The surface this binder covers is mostly helical and rich in alanine, with an arginine, a few aromatic side chains and some loops around it. It belongs to a bacterial protein annotated as a putative GTP cyclohydrolase 1 type 2.

Target sequence: MDTQGTAAACMLVFYVPAAQAEAVKAAVFAAGAGRIGAYDCCCWQTTGNGQFRPLEGSRPYLGTQGRVEHVEEVRVEMVCRPECIEAVVAALRRAHPYETPAYAYWPVGGVSE

Starting sequence of the 69-residue minibinder: SEEELRETLRVIFAVLEALEALGEKDIEKKVKETVKEYNLDISEELLEEFIRLYVESPEGREIMEEIFQ

In silico complex, binder last:
């Protein structure tokens, strides 16, 4: 794999109940996510409907074990420098209301400056 | 409510941890700025006490880790 695919940034995406989205964003921004040039707190988000079914052994924030729960969620996406990813994921996991937050990150190129 | 306050404190704890991990020199100032910017619902008195416990009390931080795990 050449270095162009990892050169400047990662894209981070996470999903959070709508009521907690702004607060969780505060934590990930504090850890360094969402910085593009001379701008910080940079992200894009969209509202949608998430779903999940808590299984045996879970400690759900919402819902009842064994039943599919439907939740208005926000999908938040932002650019994150690779060196910040560990701190950002740690902040996300701590701040997020769910025991097992849904998130992913991957390398991207072409970030504006 | 108590549940809303608990969730607010969880976020503040996450911010404190993030700032410490980055080596921020003025954690109290940055946390207060974050609380204001995001309109987190917490009294100034409670916020200052929470920050003090995090910064000055290893036992306080251990309790926070247990509560917010």
């Amino acid at each position: 794999m050449d270095t162009q695919g990892t050169a400047a940034a990662c894209m981070l995406v996470f999903y959070v109940p709508a009521a907690q989205a702004e607060a969780v964003k505060a934590a990930v921004f504090a850890a360094g996510a969402g910085r593009i040039g001379a701008y910080d707190c940079c992200c894009w988000q969209t509202t949608g409907n998430g779903q999940f079914r808590p299984l045996e052994g879970s400690r759900p924030y919402l819902g009842t074990q064994g039943r599919v729960e439907h939740v208005e969620e926000v999908r938040v996406e932002m650019v994150c420098r690779p060196e910040c990813i560990e701190a950002v994921v740690a902040a996300l996991r701590r701040a997020h209301p769910y025991e097992t937050p849904a998130y992913a990150y991957w390398p991207v190129g072409g970030v504006s400056e | 409510s108590e549940e809303e306050l608990r969730e607010t404190l969880r976020v503040i704890f996450a911010v404190l941890e993030a700032l410490e991990a980055l080596g921020e020199k003025d954690i109290e100032k940055k946390v207060k700025e974050t609380v204001k910017e995001y309109n987190l619902d917490i009294s100034e008195e409670l916020l200052e006490e929470f920050i003090r416990l995090y910064v000055e009390s290893p036992e306080g931080r251990e309790i926070m880790e247990e509560i917010f795990q």

All structures and binding effects here are computed, not measured. Each mutant is built on and compared with the working design, the best one so far, which at first is the starting sequence.

What is the effect of A18S on binding? The binder's Ala18, in helix 1, rests against the target's Ala30 and Ala31.

Prediction: binding suffers badly. Serine keeps both contacts, but the binder's Leu22 loses target Ala31, and new contacts with target Pro97 and the Arg94 backbone do not compensate. A hydroxyl is probably costly to bury against methyl groups.

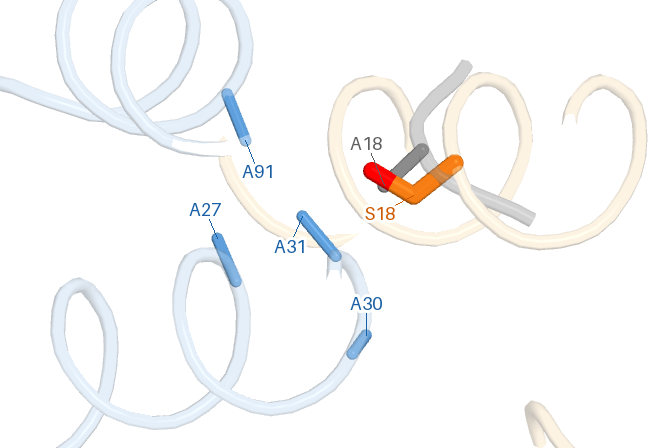
A18S beside target Ala30 and Ala31, with the old side chain gray, the new one orange and target residues blue. These views use one predicted model apiece and draw its polar contacts as dashes; the text follows the consensus of the predictions, so the two can differ.

True or false: A18F would boost affinity. This puts an aromatic ring on the same binder alanine, facing target Ala30 and Ala31.

Prediction: false, affinity drops steeply. The mutant has no reliable placement on the target. Phenylalanine is nonpolar, but the helices likely sit too close here to admit it.

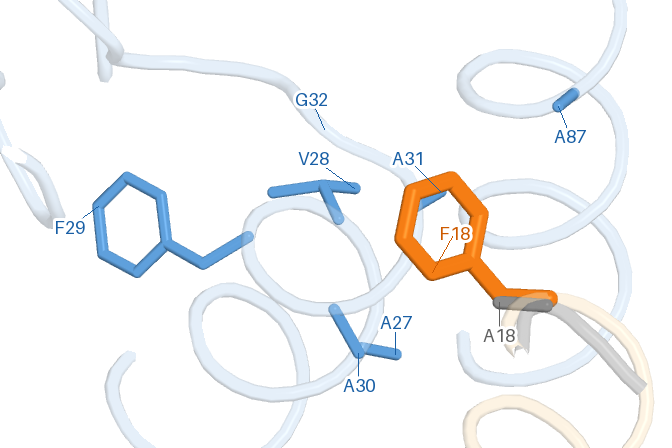
A18F laid onto the earlier design's pose, near target Ala27, Ala30 and Ala31.

Does E3D+E17P improve binding? In binder helix 1, Glu3 grazes target Tyr61, while Glu17 lies against target Arg94 and forms a salt bridge with it.

Prediction: no, it makes binding far worse. No convincing complex emerges. Proline removes a charge and tends to disrupt helices, making it the likelier cause, though the two changes are not separated.

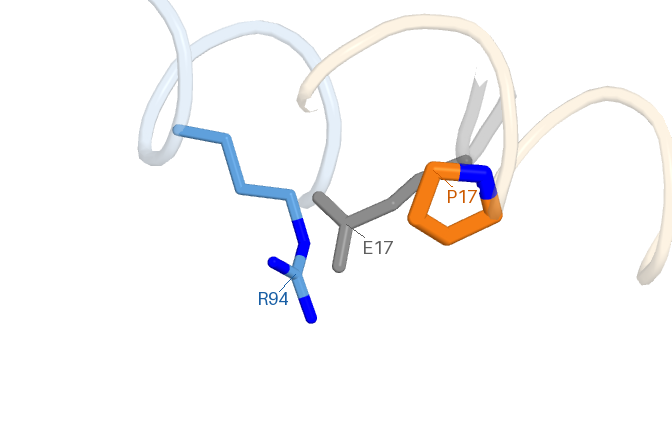
E17P and target Arg94.

Does R10D+F13N compromise recognition? The binder's Arg10 leans on target Arg94 and Ala95, and Phe13, a turn along helix 1, also meets Arg94.

Prediction: yes, severely. The binding mode becomes uncertain. Two large side chains give way to short polar ones, plausibly leaving Arg94 uncovered, but either change could be responsible.

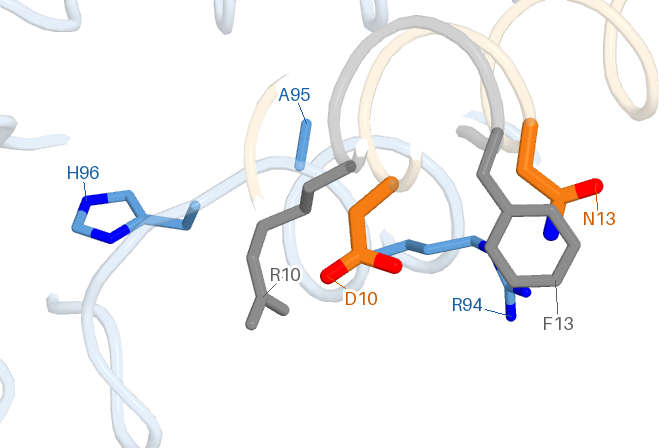
R10D+F13N with target Arg94, Ala95 and His96.

How does E17T+Y38Q affect binding? The binder's Glu17 pairs with target Arg94, and Tyr38, in helix 2, sits on target Ala26.

Prediction: binding suffers greatly. The model finds no dependable arrangement for the two proteins. A salt bridge partner and an aromatic ring disappear together, so their shares of the loss are unknown.

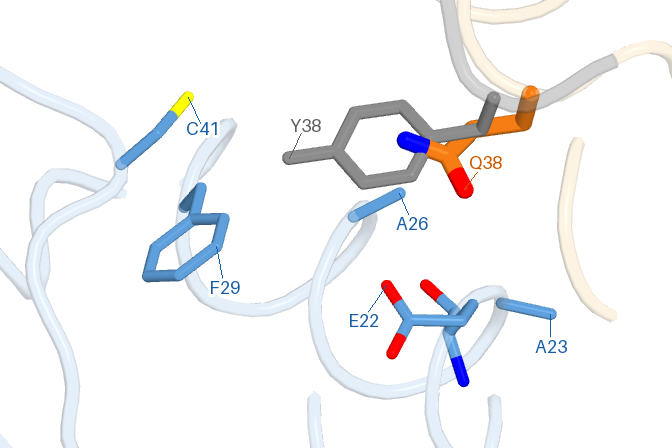
Y38Q with target Glu22, Ala26 and Phe29.

True or false: L22Q would raise affinity. The binder's Leu22, late in helix 1, touches target Ala31.

Prediction: true, affinity goes up. Glutamine keeps that contact, and the binder's Leu19 takes over from Val15 against target Ala30. An amide may suit this spot at the end of a target helix, where backbone carbonyls and water are typically within reach. L22Q joins the working design.

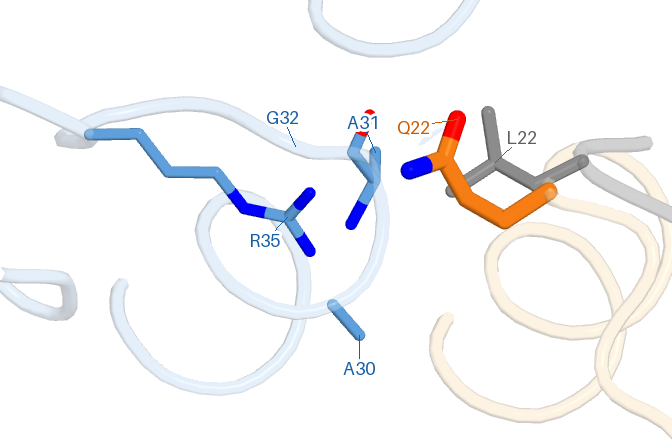
L22Q near target Ala30, Ala31, Gly32 and Arg35.

Is binding improved by Q22W+Q69N? The binder's new Gln22 rests on target Ala31, and its C-terminal Gln69 only brushes target Arg94.

Prediction: no, binding is much worse. Trp22 touches target Ala31, Cys84 and Ala87 and hydrogen-bonds to the Ala31 backbone, while Asn69 stays marginal. These added contacts do not explain the loss, and the working design keeps both glutamines.

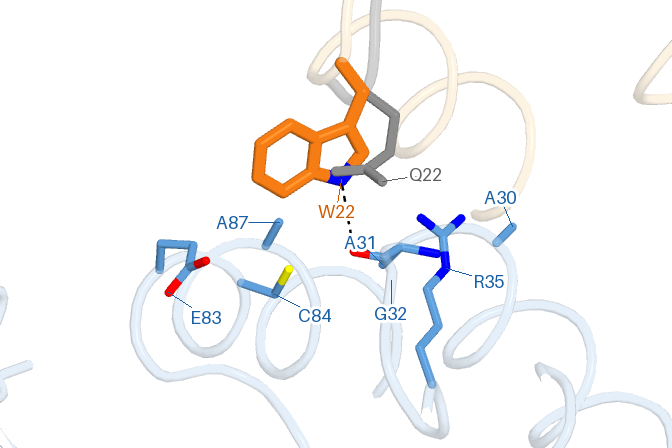
Q22W among target Ala31, Cys84 and Ala87.

Is recognition compromised by E7Q+A18L? In binder helix 1, Glu7 skims target Tyr61, and Ala18 faces target Ala30 and Ala31.

Prediction: yes, heavily. The mutant cannot be placed with confidence. Crowding by leucine would fit the earlier results at position 18, although E7Q may contribute.

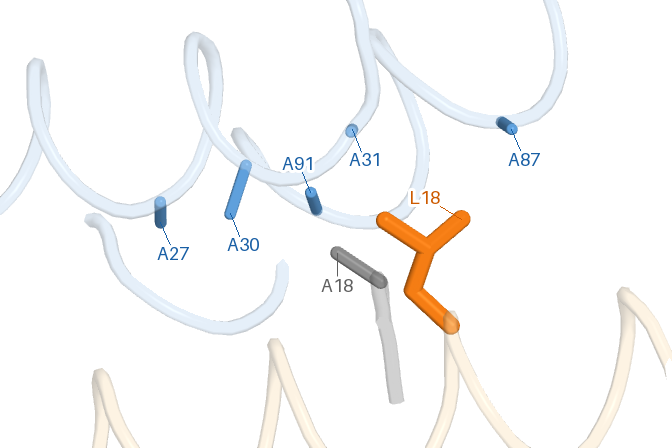
A18L near target Ala27, Ala30 and Ala31.

What does F13E do to binding? The ring of the binder's Phe13 lies against target Arg94.

Prediction: binding suffers sharply. No well-defined complex remains, even though glutamate offers the arginine an opposite charge. Arginine also has a hydrocarbon stem and a flat head, which an aromatic ring probably covers better.

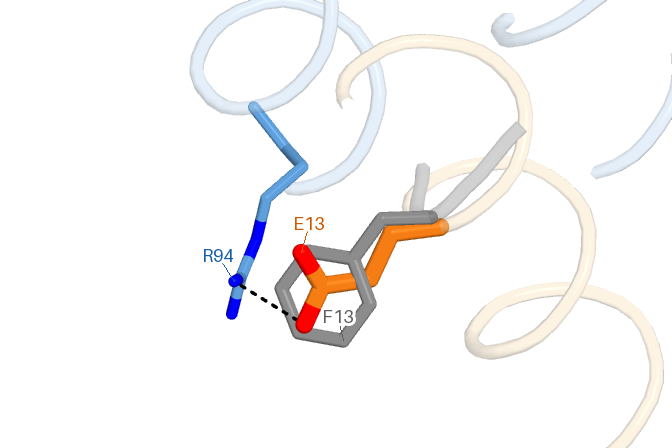
F13E and target Arg94.

True or false: Q22A+T34F would strengthen binding. The binder's Gln22 contacts target Ala31, while Thr34, in helix 2, hardly reaches target Ala26.

Prediction: false, affinity falls a long way. Phe34 settles on target Ala26, but Ala22 has no lasting contact. The binder's Leu19 also loses target Ala30, and its Tyr38 loses target Glu22. Either the shorter side chain or the added ring could be unsettling the fit.

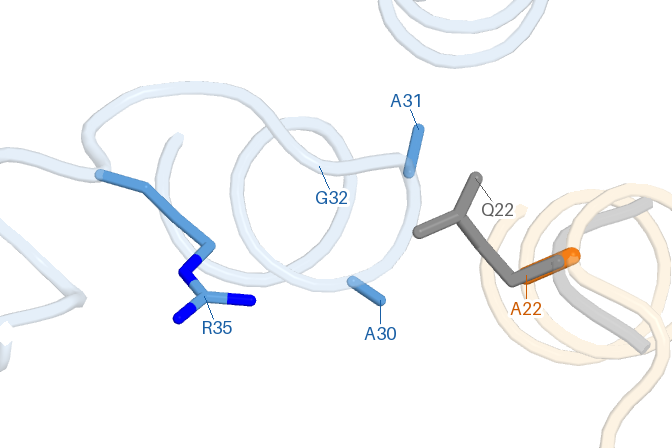
Q22A with target Ala30, Ala31, Gly32 and Arg35.

Does Q69N alone improve binding? The binder's terminal Gln69 makes only glancing contact with target Arg94.

Prediction: no, it's roughly neutral. Asparagine is just as peripheral, and the change is not kept. This points to tryptophan as the source of the large loss in Q22W+Q69N.

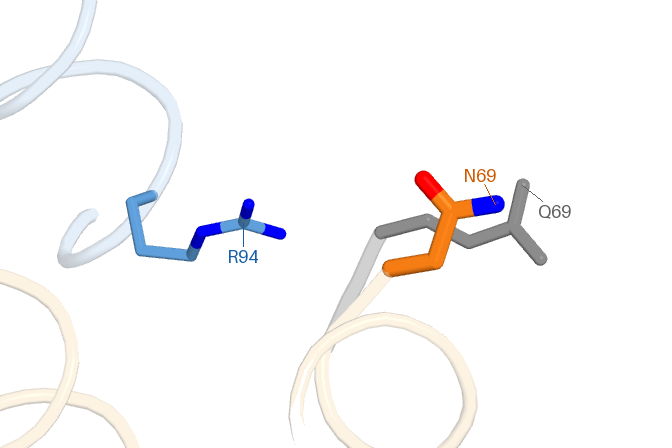
Q69N and target Arg94.

Does E17I compromise recognition? The binder's Glu17 makes the salt bridge to target Arg94.

Prediction: yes, recognition is badly compromised. Isoleucine still touches Arg94 but cannot pair with its charge. The binder's Phe13 loses its contact with that arginine, and Phe68 loses its backbone hydrogen bond to it, despite small gains at target Tyr61 and Phe29. The salt bridge may hold Arg94 where these other partners can reach it.

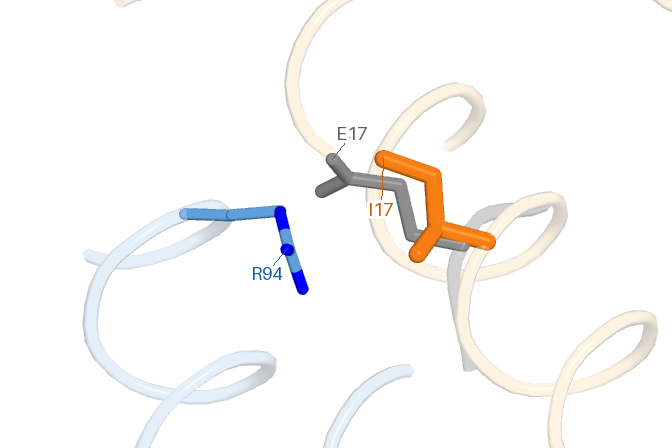
E17I and target Arg94.

How does binding respond to E7I? The binder's Glu7 sits at the fringe of target Tyr61.

Prediction: binding suffers, though less drastically than with E17I. Isoleucine makes fuller contact with Tyr61, so packing does not explain the decline. This edge of the site may prefer a flexible polar side chain.

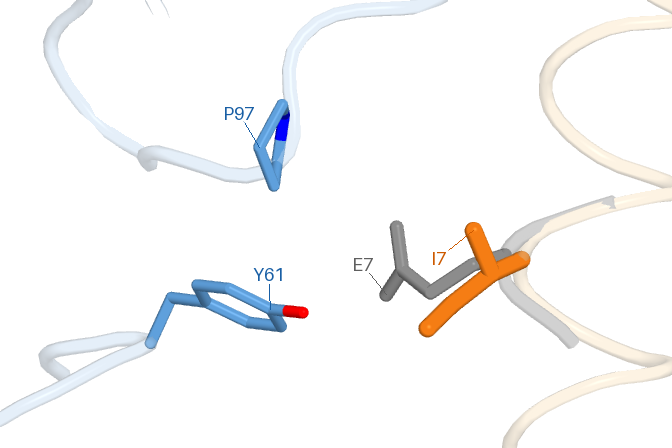
E7I with target Tyr61 and Pro97.

True or false: R10L would boost affinity. The binder's Arg10 stretches across target Arg94 and Ala95.

Prediction: false, affinity goes down substantially. Leucine scarcely reaches either residue. The binder gains contacts with target Tyr61, Ala91 and Ala95, but loses its Leu19 contact with target Ala30 and its Phe68 hydrogen bond to Arg94. Arginine's length seems to matter, even beside another positive charge.

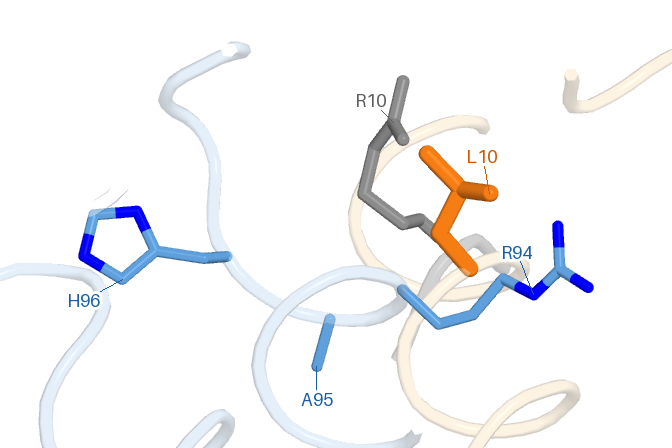
R10L with target Arg94, Ala95 and His96.

Does Y38F improve binding? In the working design, the binder's Tyr38 lies against target Glu22 and Ala26.

Prediction: yes. Phenylalanine keeps Ala26, leaves Glu22 and picks up target Phe29 and Cys41. Without the hydroxyl, the ring can probably settle further into this nonpolar patch. Y38F is carried forward alongside L22Q.

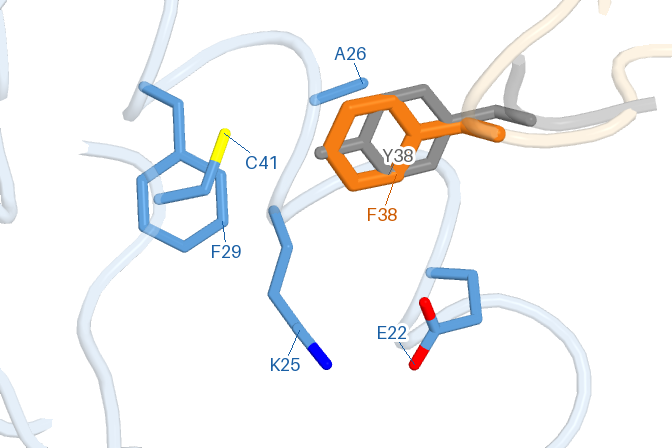
Y38F among target Glu22, Ala26, Phe29 and Cys41.

Does E7I+Q22W compromise recognition? In the updated working design, the binder's Glu7 hydrogen-bonds to target Tyr61, and Gln22 both touches target Ala31 and hydrogen-bonds to its backbone.

Prediction: yes, to a large degree. Ile7 cannot make that hydrogen bond and only skims target Gln20 and Tyr61. Trp22 keeps the Ala31 interactions and adds target Gly32 and Arg35, but the binder's Leu19 loses target Ala30. Both changes have looked unfavorable before, so both may contribute.

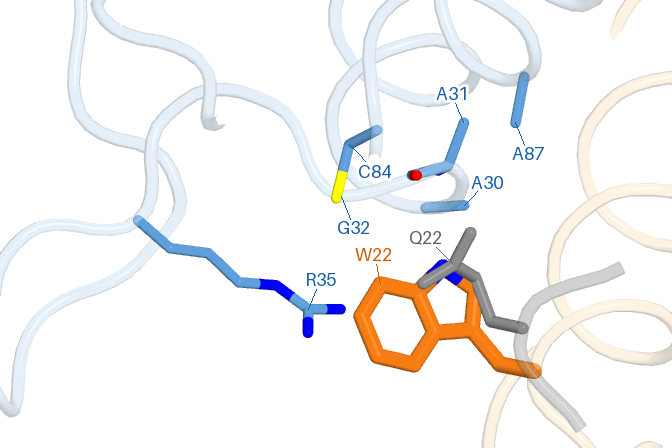
Q22W with target Ala31, Gly32 and Arg35.

What is the effect of V11A+L19Y on binding? In binder helix 1, Val11 meets target Ala23, and Leu19 meets target Ala30.

Prediction: binding improves. Both new residues keep those partners. The binder's Val15 gains target Ala26, and Glu7 trades its Tyr61 hydrogen bond for contacts with target Gln20 and Pro97, while Gln22 stops resting on Ala31. A smaller residue at one end and a larger one at the other may seat the helix better, but neither is tested alone. Both are kept.

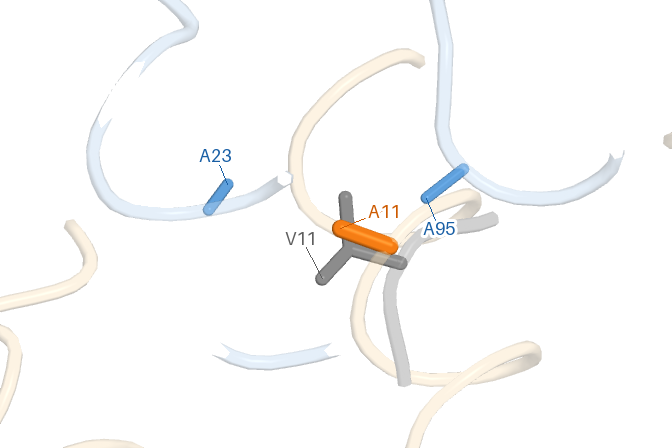
V11A with target Ala23 and Ala95.

That mutant is the best design overall. It carries V11A+L19Y+L22Q+Y38F, has a confidently modelled interface and is predicted to bind far better than the starting design.

Final sequence: SEEELRETLRAIFAVLEAYEAQGEKDIEKKVKETVKEFNLDISEELLEEFIRLYVESPEGREIMEEIFQ

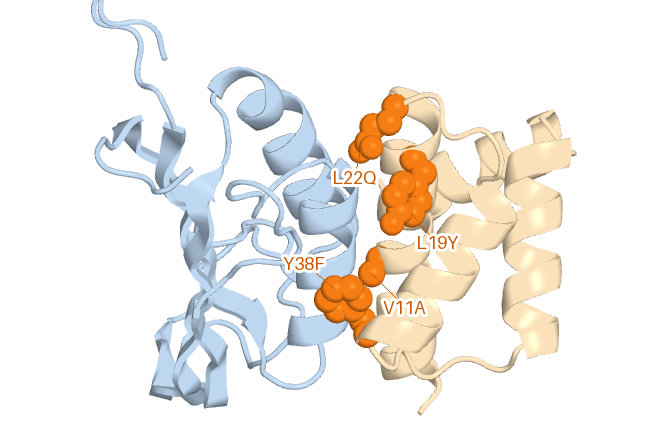
The final complex, with the target pale blue, the binder pale orange and side chains that differ from the start as orange spheres.

So what does this target want? The predictions favor a binder helix lying close against its alanines. Binder position 18, opposite target Ala30 and Ala31, does best as alanine: serine and phenylalanine each cost heavily, as does a pair of changes including leucine. Binder Ala11, Ala14 and Val15 continue that compact, nonpolar face, with Tyr19 covering target Ala30, though their individual contributions are untested.

Around target Arg94, the predictions favor a long arginine at binder position 10, an aromatic ring at 13 and a salt-bridging glutamate at 17, accompanied by a backbone hydrogen bond from Phe68. Binder position 38 prefers phenylalanine to tyrosine against target Ala26, Phe29 and Cys41.

At the edges, the predictions favor polar side chains: glutamate at binder position 7, and glutamine at 22, which in the final model hydrogen-bonds to the backbone of target Ala30. They argue against bulk or a hydroxyl at 18, against replacing the side chains that surround Arg94 from helix 1, and against adding hydrophobic residues at the rim just to make more contact.